Researcher: The target is an SGNH/GDSL hydrolase family protein, or possibly one domain of it: MKPLLALAVLAVLASCSASGTHDAAPSPSATASPSQSASLHSSGHPSGLTRVSVLGDSHSSWPGSWFERSVADGSVPGAALGVFSSHPGRTSIALQAWVAEATAQGGVVLVQAGTNDLLLDGAPPARAAQGVEQLVGAVSAHGAESVLVSVPPSATLGTATNQLNALLKAWAAAHGVPWLDVTSAVTAADGTWRPGLSDDGIHANASGGALMAEAARGQLPRLLAAM

The starting design is an 86-residue minibinder: MKIILIIDPEKVEEFIEENRELLLELLELAEERGEDSVKFEVRDSNDPDDKKVQIMMSVRRAATGKIMVYYYDFKKDKTETKELKE

Co-folded model of the target and the binder:
């Protein structure tokens, strides 16, 4: 214990984000180091780990996000954490600025964007989809493989979010881009969050993040092996 | 569990290294309450009129069993992930 304090006083607040939803703490053991020299652009490495980065917005960067709870915490078999390039509040167009960063380690880049195109720019789903599609194209132009990730639900823009996801899924299929569906378990039919999975209507809470992470863990090993 | 942490944001890594036991104790407390993480909002001011969050941080037991610290620095627009040894 150090008597000299260059640091400010810690103020402890009672948790107000715990809506009575709690899944147990996650299970153990992954490689501690992401510094393995896994293949930088191939998902077909049966003897090695695939480098997996994210290029995304707050859905990937918020505390408790599905990416933090899966690839970044070492719990996805066959994956090693690459670049964690997540930028709250950014549209698909703005995320272009970080493609070089997100692709710097090669391998596979998970692309998740479009919420802020709808929410902050008021873009119609077709324009948001074009922006996300161009972002995937930029990742490919930098020599990395892409996986396109489903867009999380929205309390206020559920219909538009459903439309965006339908467009992106169809585009991914038409262009041979794998589709990672992390949101089906957390999305109601109208594109809003299922009860208890978001506290602000925009971001997953701990329970929502855990469900989305389980979906990623369940799909990523197969997706990465096929690439 | 959410905690407001008032420190120099440039010293967050030093704080993590120097307060390992505190962070583990807070995580255990959160887990006893049925939560899986401790979330921190790092601010550089105790002024009640200055609520600007400089860093969002979480401490959580990963599915691997390792204790992980994740933080996002708004000013640098950077995400860091670290293992916290027990």
């Amino acid at each position: 214990m150090k008597p000299l304090l260059a640091l400010a006083v810690l103020a402890v607040l009672a948790s107000c984000s715990a809506s009575g939803t709690h899944d147990a703490a996650p299970s153990p053991s992954a490689t501690a180091s992401p510094s393995q020299s896994a293949s930088l652009h191939s998902s077909g490495h049966p003897s090695g780990l695939t480098r997996v980065s994210v290029l995304g917005d707050s859905h990937s960067s918020w505390p408790g996000s599905w990416f933090e709870r899966s690839v970044a915490d070492g719990s996805v078999p066959g994956a090693a954490l690459g670049v964690f390039s997540s930028h709250p509040g950014r549209t698909s167009i703005a995320l272009q600025a970080w493609v070089a960063e997100a692709t710097a380690q090669g391998g596979v880049v998970l692309v998740q964007a479009g919420t802020n195109d709808l929410l902050l720019d008021g873009a119609p789903p077709a324009r948001a989809a074009q922006g996300v599609e161009q972002l995937v194209g930029a990742v490919s132009a930098h020599g990395a493989e892409s996986v396109l990730v489903s867009v999380p639900p929205s309390a206020t823009l559920g219909t538009a979010t459903n439309q965006l996801n339908a467009l992106l899924k169809a585009w991914a299929a038409a262009h041979g881009v794998p589709w990672l569906d992390v949101t089906s378990a957390v999305t109601a039919a109208d594109g809003t969050w299922r009860p208890g999975l978001s506290d602000d209507g925009i971001h997953a809470n701990a329970s929502g993040g855990a469900l989305m992470a389980e979906a990623a863990r369940g799909q990523l090993p197969r997706l990465l092996a096929a690439m | 569990m959410k905690i407001i942490l008032i420190i120099d944001p440039e010293k967050v890594e030093e704080f993590i290294e120097e307060n390992r036991e505190l962070l583990l104790e807070l995580l255990e407390l959160a887990e006893e309450r049925g939560e899986d993480s401790v979330k921190f909002e790092v601010r550089d001011s105790n002024d009640p009129d200055d609520k600007k969050v400089q860093i969002m941080m979480s401490v959580r037991r990963a599915a691997t069993g390792k204790i992980m610290v994740y933080y996002y620095d708004f000013k640098k627009d950077k995400t860091e992930t670290k293992e916290l040894k027990e």

What does the site look like?

Modeller: The binder lays its strands across the target's W62, P63, F84, H87 and P88, and beside a charged helical patch of E68, R69 and D73. Structures and binding outcomes here are all computed estimates, and none has been measured. Each design is compared with the baseline, meaning the best so far.

Researcher: Should the binder changes L22H+A62S+T64I+Y72F go into affinity maturation?

Modeller: No, they are predicted to undermine binding badly. In the baseline, binder A62, T64 and Y72 lie against the target's D73, G74 and P88 respectively, while helical L22 has no lasting contact. The new design has no reliable placement, so the cause cannot be singled out.

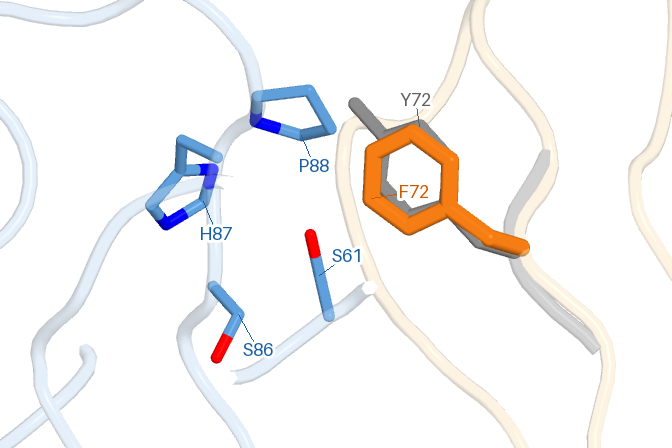
Y72F overlaid on the earlier pose near target S61, H87 and P88, with the old side chain gray, the new one orange and target residues blue. These views use one predicted model apiece and draw its polar contacts as dashes; the text counts only contacts that most of the models share.

Researcher: How does D36E+M68E rate: helpful, harmful or neutral?

Modeller: Very harmful, by prediction, leaving no trustworthy pose. Binder loop residue D36 forms a salt bridge with target R69, and binder M68 grazes target A72. Glutamate lengthens the first side chain and makes the second acidic near an already acidic patch. Either could be responsible.

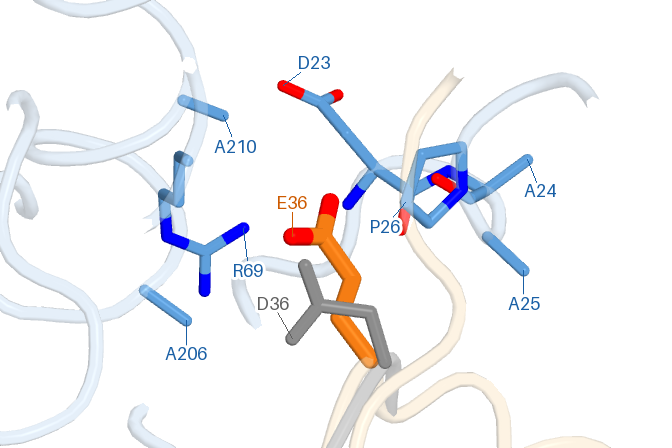
D36E overlaid on the earlier pose, with target R69, A206 and A210.

Researcher: Would Y70T disrupt binding?

Modeller: No, predicted binding improves greatly, and this becomes the baseline. On the binder's fourth strand, tyrosine rests against target E68. Threonine keeps that contact, adds a hydrogen bond to it and touches target P63. The pose moves: binder S58 loses its hydrogen bond to E68, but binder R60 gains a salt bridge there and binder M68 meets target D73. A smaller hydroxyl-bearing side chain probably lets the sheet settle more snugly.

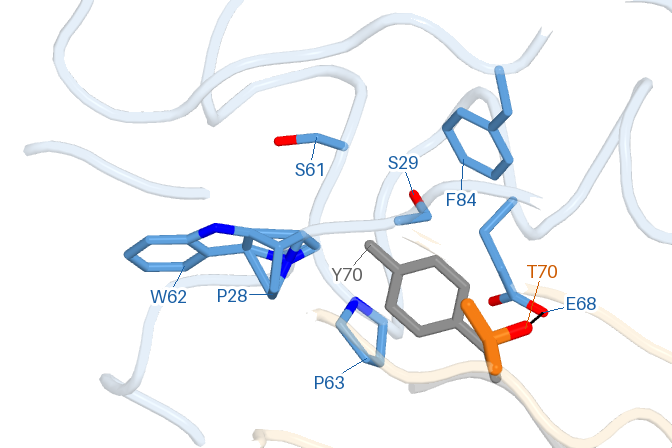
Y70T with target W62, P63, E68 and F84.

Researcher: Is K39Y worth including in affinity maturation?

Modeller: It is optional, since modelled binding is about the same. Binder K39, on the second strand, has no lasting contact in this baseline. In an altered pose, tyrosine leans on target P63 and hydrogen-bonds to target R69. These contacts bring no clear gain, so the baseline stands.

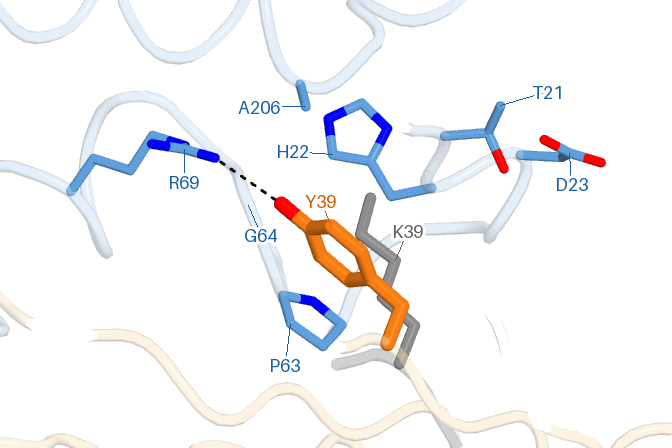
K39Y with target P63, G64, R69 and A206.

Researcher: What is your rating of T79F+E80K?

Modeller: It is predicted to hurt severely, with no convincing complex. Binder T79, on the fifth strand, sits against target F84, while its neighbour E80 has no regular partner. Phenylalanine may be too bulky there, but the charge reversal could also matter.

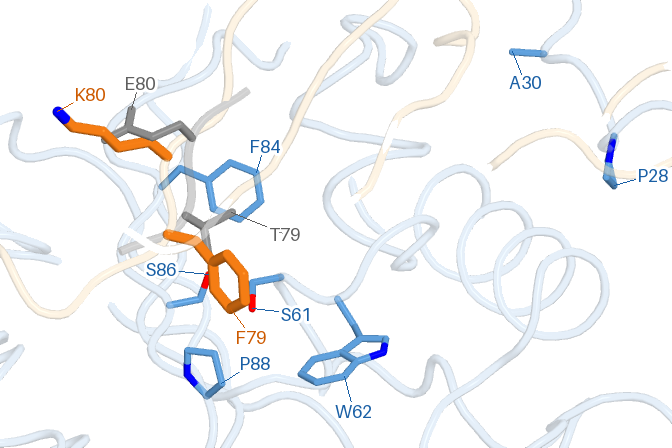
T79F+E80K with target W62, F84, S86 and P88.

Researcher: Would S58P+K66Q+D77V+T79Q interfere with binding?

Modeller: Yes, heavily, according to the prediction, and no dependable pose emerges. Binder D77 hydrogen-bonds to target H87 and forms a salt bridge with target R90, which valine's side chain cannot do. Binder T79 touches target F84, binder S58 skims target P63 and G64, and binder K66 has no stable contact. Proline could also distort the third strand, so there are several suspects.

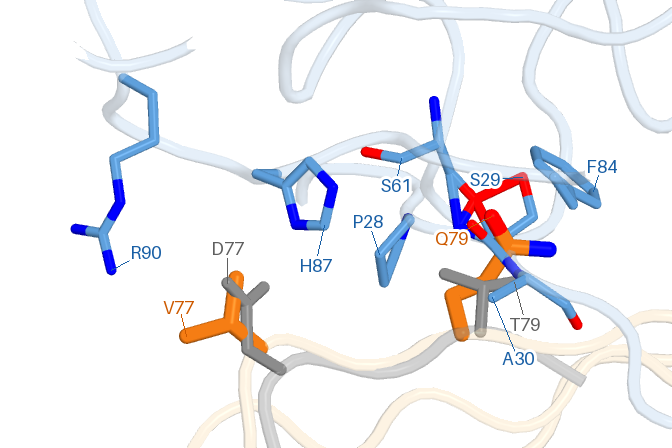
T79Q and D77V overlaid on the earlier pose, with target F84, H87 and R90.

Researcher: Does L5N+M56K+T70W+Y72M belong in the maturation round?

Modeller: No, computed binding is far worse, and the binder cannot be placed with confidence. Binder M56 and Y72 cover target W62 and P88, and binder L5 brushes target A8 and V9. Lysine puts charge at a hydrophobic contact, while tryptophan replaces T70's hydroxyl, the partner of target E68, with a large ring. Those are plausible costs, but none is isolated.

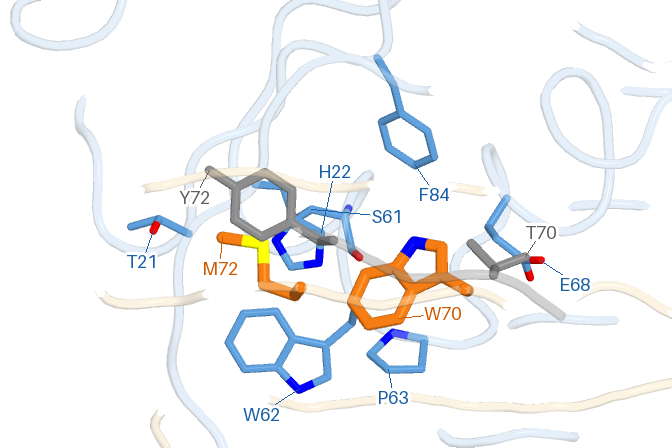
T70W+Y72M with target W62, P63, E68 and F84.

Researcher: Does R33K+R60V help, hurt or make no difference?

Modeller: It is expected to hurt a great deal, and no credible pose remains. Binder R60, on the third strand, forms salt bridges with target E68 and D73, hydrogen-bonds to the E68 backbone and lies along target R69 despite their like charges. Valine has neither the reach nor the charge for that. Binder R33 has no persistent contact, so R60V is the likelier cause, though it never appears alone.

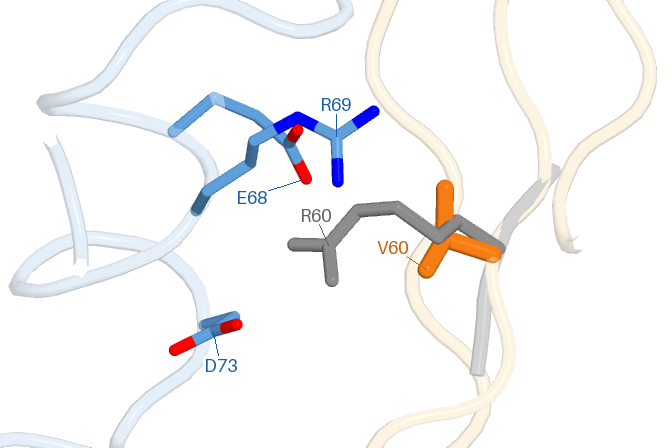
R60V overlaid on the earlier pose, with target E68, R69 and D73.

Researcher: Would K39Y+T81V disturb binding?

Modeller: No, it improves predicted binding and becomes the baseline. Binder Y39 hydrogen-bonds to target R69 and touches P63, G64 and A206, where lysine has no lasting partner. On the binder's fifth strand, T81 only grazes the target, whereas valine nestles against target L81 and F84. As the pose adjusts, binder I4, I6 and F15 meet the target's hydrophobic N-terminal segment. K39Y alone is neutral, so T81V appears to make the difference, at least alongside it. Replacing a hydroxyl with a methyl probably suits that nonpolar patch.

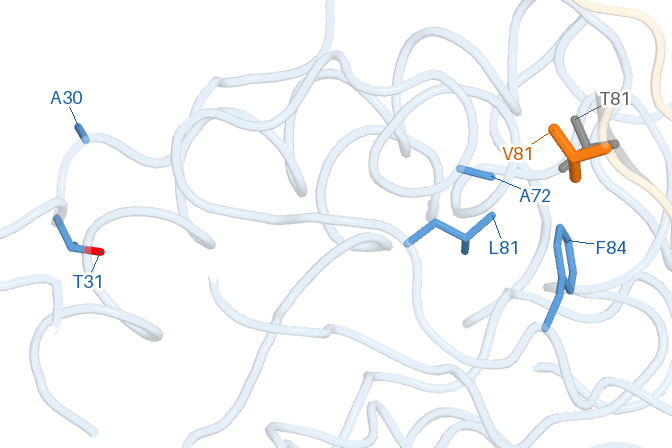
T81V with target A72, L81 and F84.

Researcher: Should I4E go forward for maturation?

Modeller: It is optional, with predicted binding essentially unchanged, and the baseline stays. Binder I4, on the first strand, touches target L10 and V12 and shares a backbone hydrogen bond with L10. With glutamate, the backbone pairing moves to target A11, binder K2 pairs with target L13, and binder I6 and F15 lose their contacts. This segment seems to accept more than one arrangement.

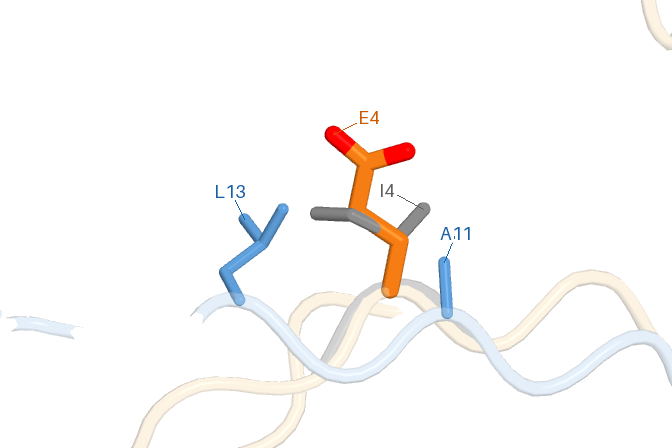
I4E with target A11 and L13, the old binder overlaid on the new pose.

Researcher: How would you rate Y39R+D77G?

Modeller: It hurts in the prediction, so it is dropped. Arginine only skims target P63, losing tyrosine's broader contact and hydrogen bond to target R69, which it may also repel. Glycine gives up D77's hydrogen bond to target H87. In the shifted pose, binder S58 reaches target P63, but binder S37 loses its hydrogen bond to R69. The two changes' shares cannot be separated.

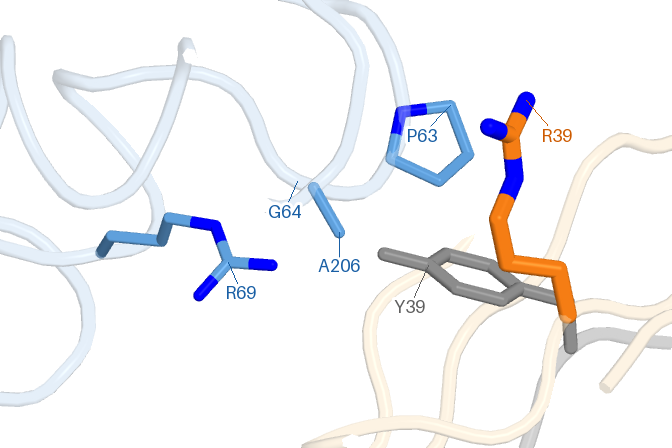
Y39R with target P63, G64, R69 and A206.

Researcher: Would K52R+I67V compromise binding?

Modeller: No, modelled binding looks undisturbed, and the baseline is retained. Both changes are conservative, and neither the binder's loop position 52 nor its strand position 67 engages the target steadily, before or after. The pose moves and binder F15 leaves target L7, at no evident cost.

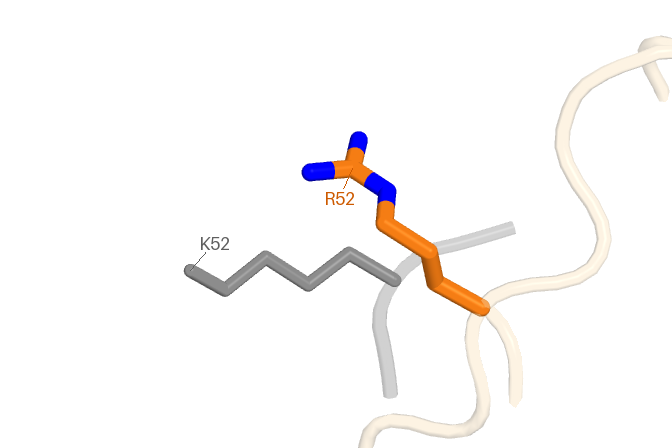
K52R, with no target residue near enough to draw.

Researcher: Is M68V one for the maturation round?

Modeller: It is optional, as computed binding is about level, so the baseline keeps methionine. Both side chains rest against target D73 from the binder's fourth strand, suggesting that a shorter nonpolar one suffices. Binder Y72 gains contact with target W62, and binder V81 with target A72, without a clear benefit.

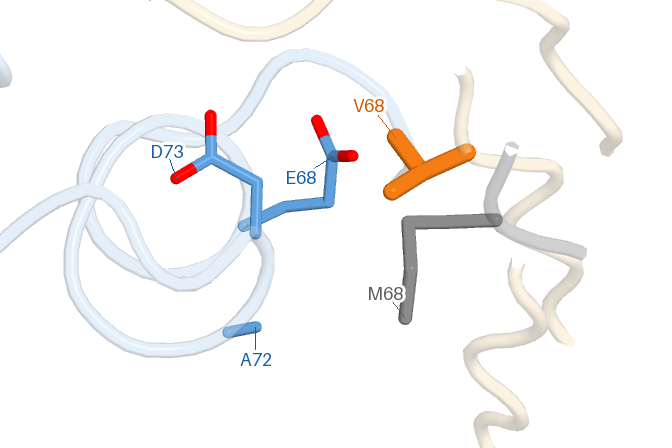
M68V with target E68, A72 and D73.

Researcher: Is I3M+I4V helpful, harmful or neutral?

Modeller: Neutral by prediction, and not carried forward. At binder position 3, methionine keeps isoleucine's contacts with target L10 and A11 and adds V9. At position 4, valine keeps the backbone hydrogen bond to L10 but loses the packing against L10 and V12. Binder F15 also leaves target L7. The exact nonpolar contacts here seem to matter little.

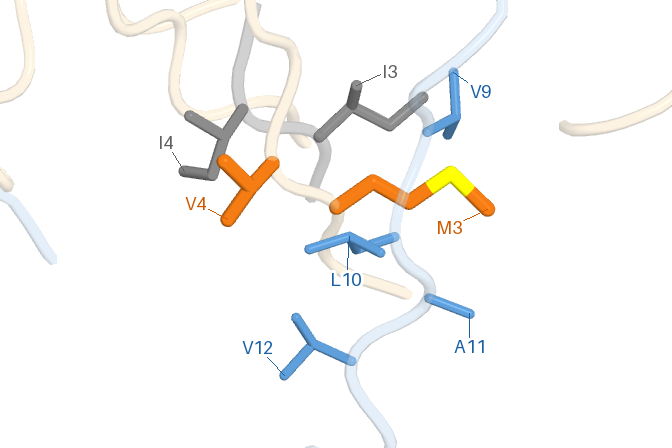
I3M+I4V with target V9, L10, A11 and V12.

Researcher: Would I4E+S45A+K52R+A63P disrupt binding?

Modeller: No, it is predicted to enhance binding, and it becomes the baseline. In the binder loop after the third strand, A63 grazes target D73 and S75, whereas proline sits firmly against S75. Binder positions 45 and 52 remain without steady partners, and E4 only brushes target V9 and L10, losing isoleucine's backbone bond. The pose shifts, bringing binder Y72 against target W62 while binder I6 and F15 disengage. Proline might help by stiffening the loop, but no design tests it alone.

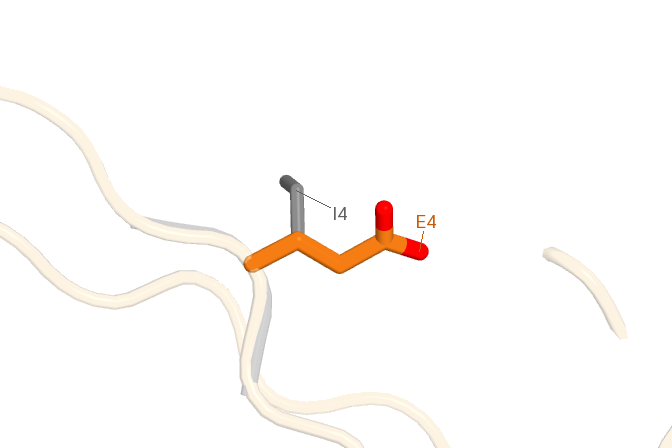
I4E with the old binder overlaid on the new pose and no target residue near enough to draw.

Researcher: Should E4V be included in affinity maturation?

Modeller: It is optional, because predicted binding hardly differs, and glutamate stays. The pose moves, but either side chain makes only glancing contact with target V9 and L10. That fits binder position 4 tolerating both charged and nonpolar residues.

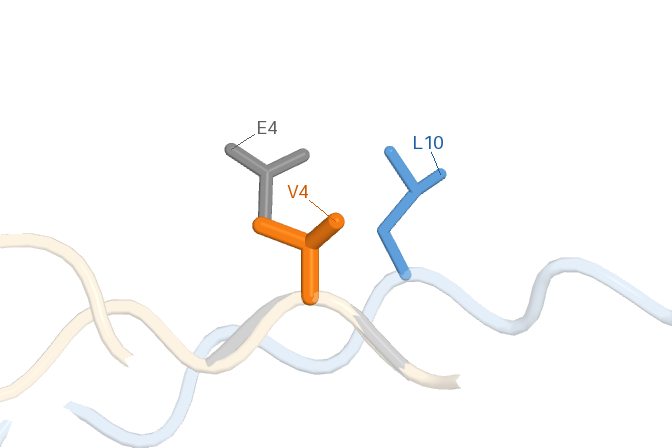
E4V with target L10, the old binder overlaid on the new pose.

Researcher: Which design is best overall?

Modeller: The one carrying I4E+K39Y+S45A+K52R+A63P+Y70T+T81V, with a confidently modelled interface and far better predicted binding than the start: MKIELIIDPEKVEEFIEENRELLLELLELAEERGEDSVYFEVRDANDPDDKRVQIMMSVRRAPTGKIMVTYYDFKKDKTEVKELKE

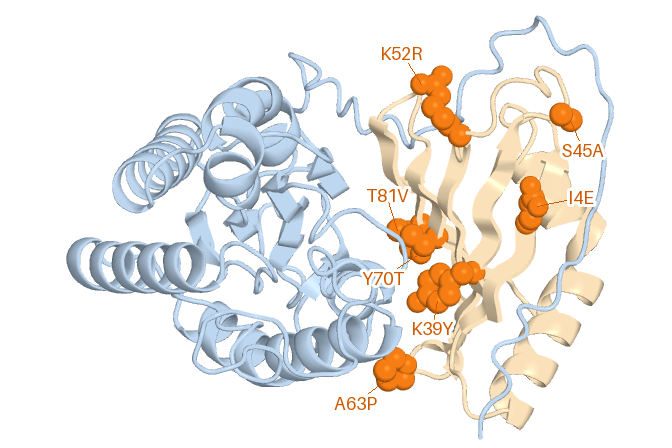
The final complex, with the target pale blue, the binder pale orange and side chains that differ from the start as orange spheres.

Researcher: What does this target want from a binder?

Modeller: The predictions favor a sheet that serves both its charged helix and its nonpolar patches. The clearest preference is threonine over tyrosine at binder position 70, hydrogen-bonding to target E68. Next comes valine at 81 against target L81 and F84, together with binder Y39 at target P63 and R69.

The favored design also keeps binder R60 between target E68 and D73, binder D36 paired with target R69, and binder D77 bonded to target H87. Binder M56, Y72 and F74 supply hydrophobic cover for target W62, and compact binder T79 meets target F84. Proline at binder 63 fits against target S75, though its own contribution is uncertain. Binder position 68 accepts methionine or valine, and positions 4 and 52 look tolerant.

The predictions argue against bulky rings at binder 70 or 79, new charges at 56 or 68, and removing the charged side chains at 60 or 77. Most of those warnings come from combined changes, so they are less certain position by position.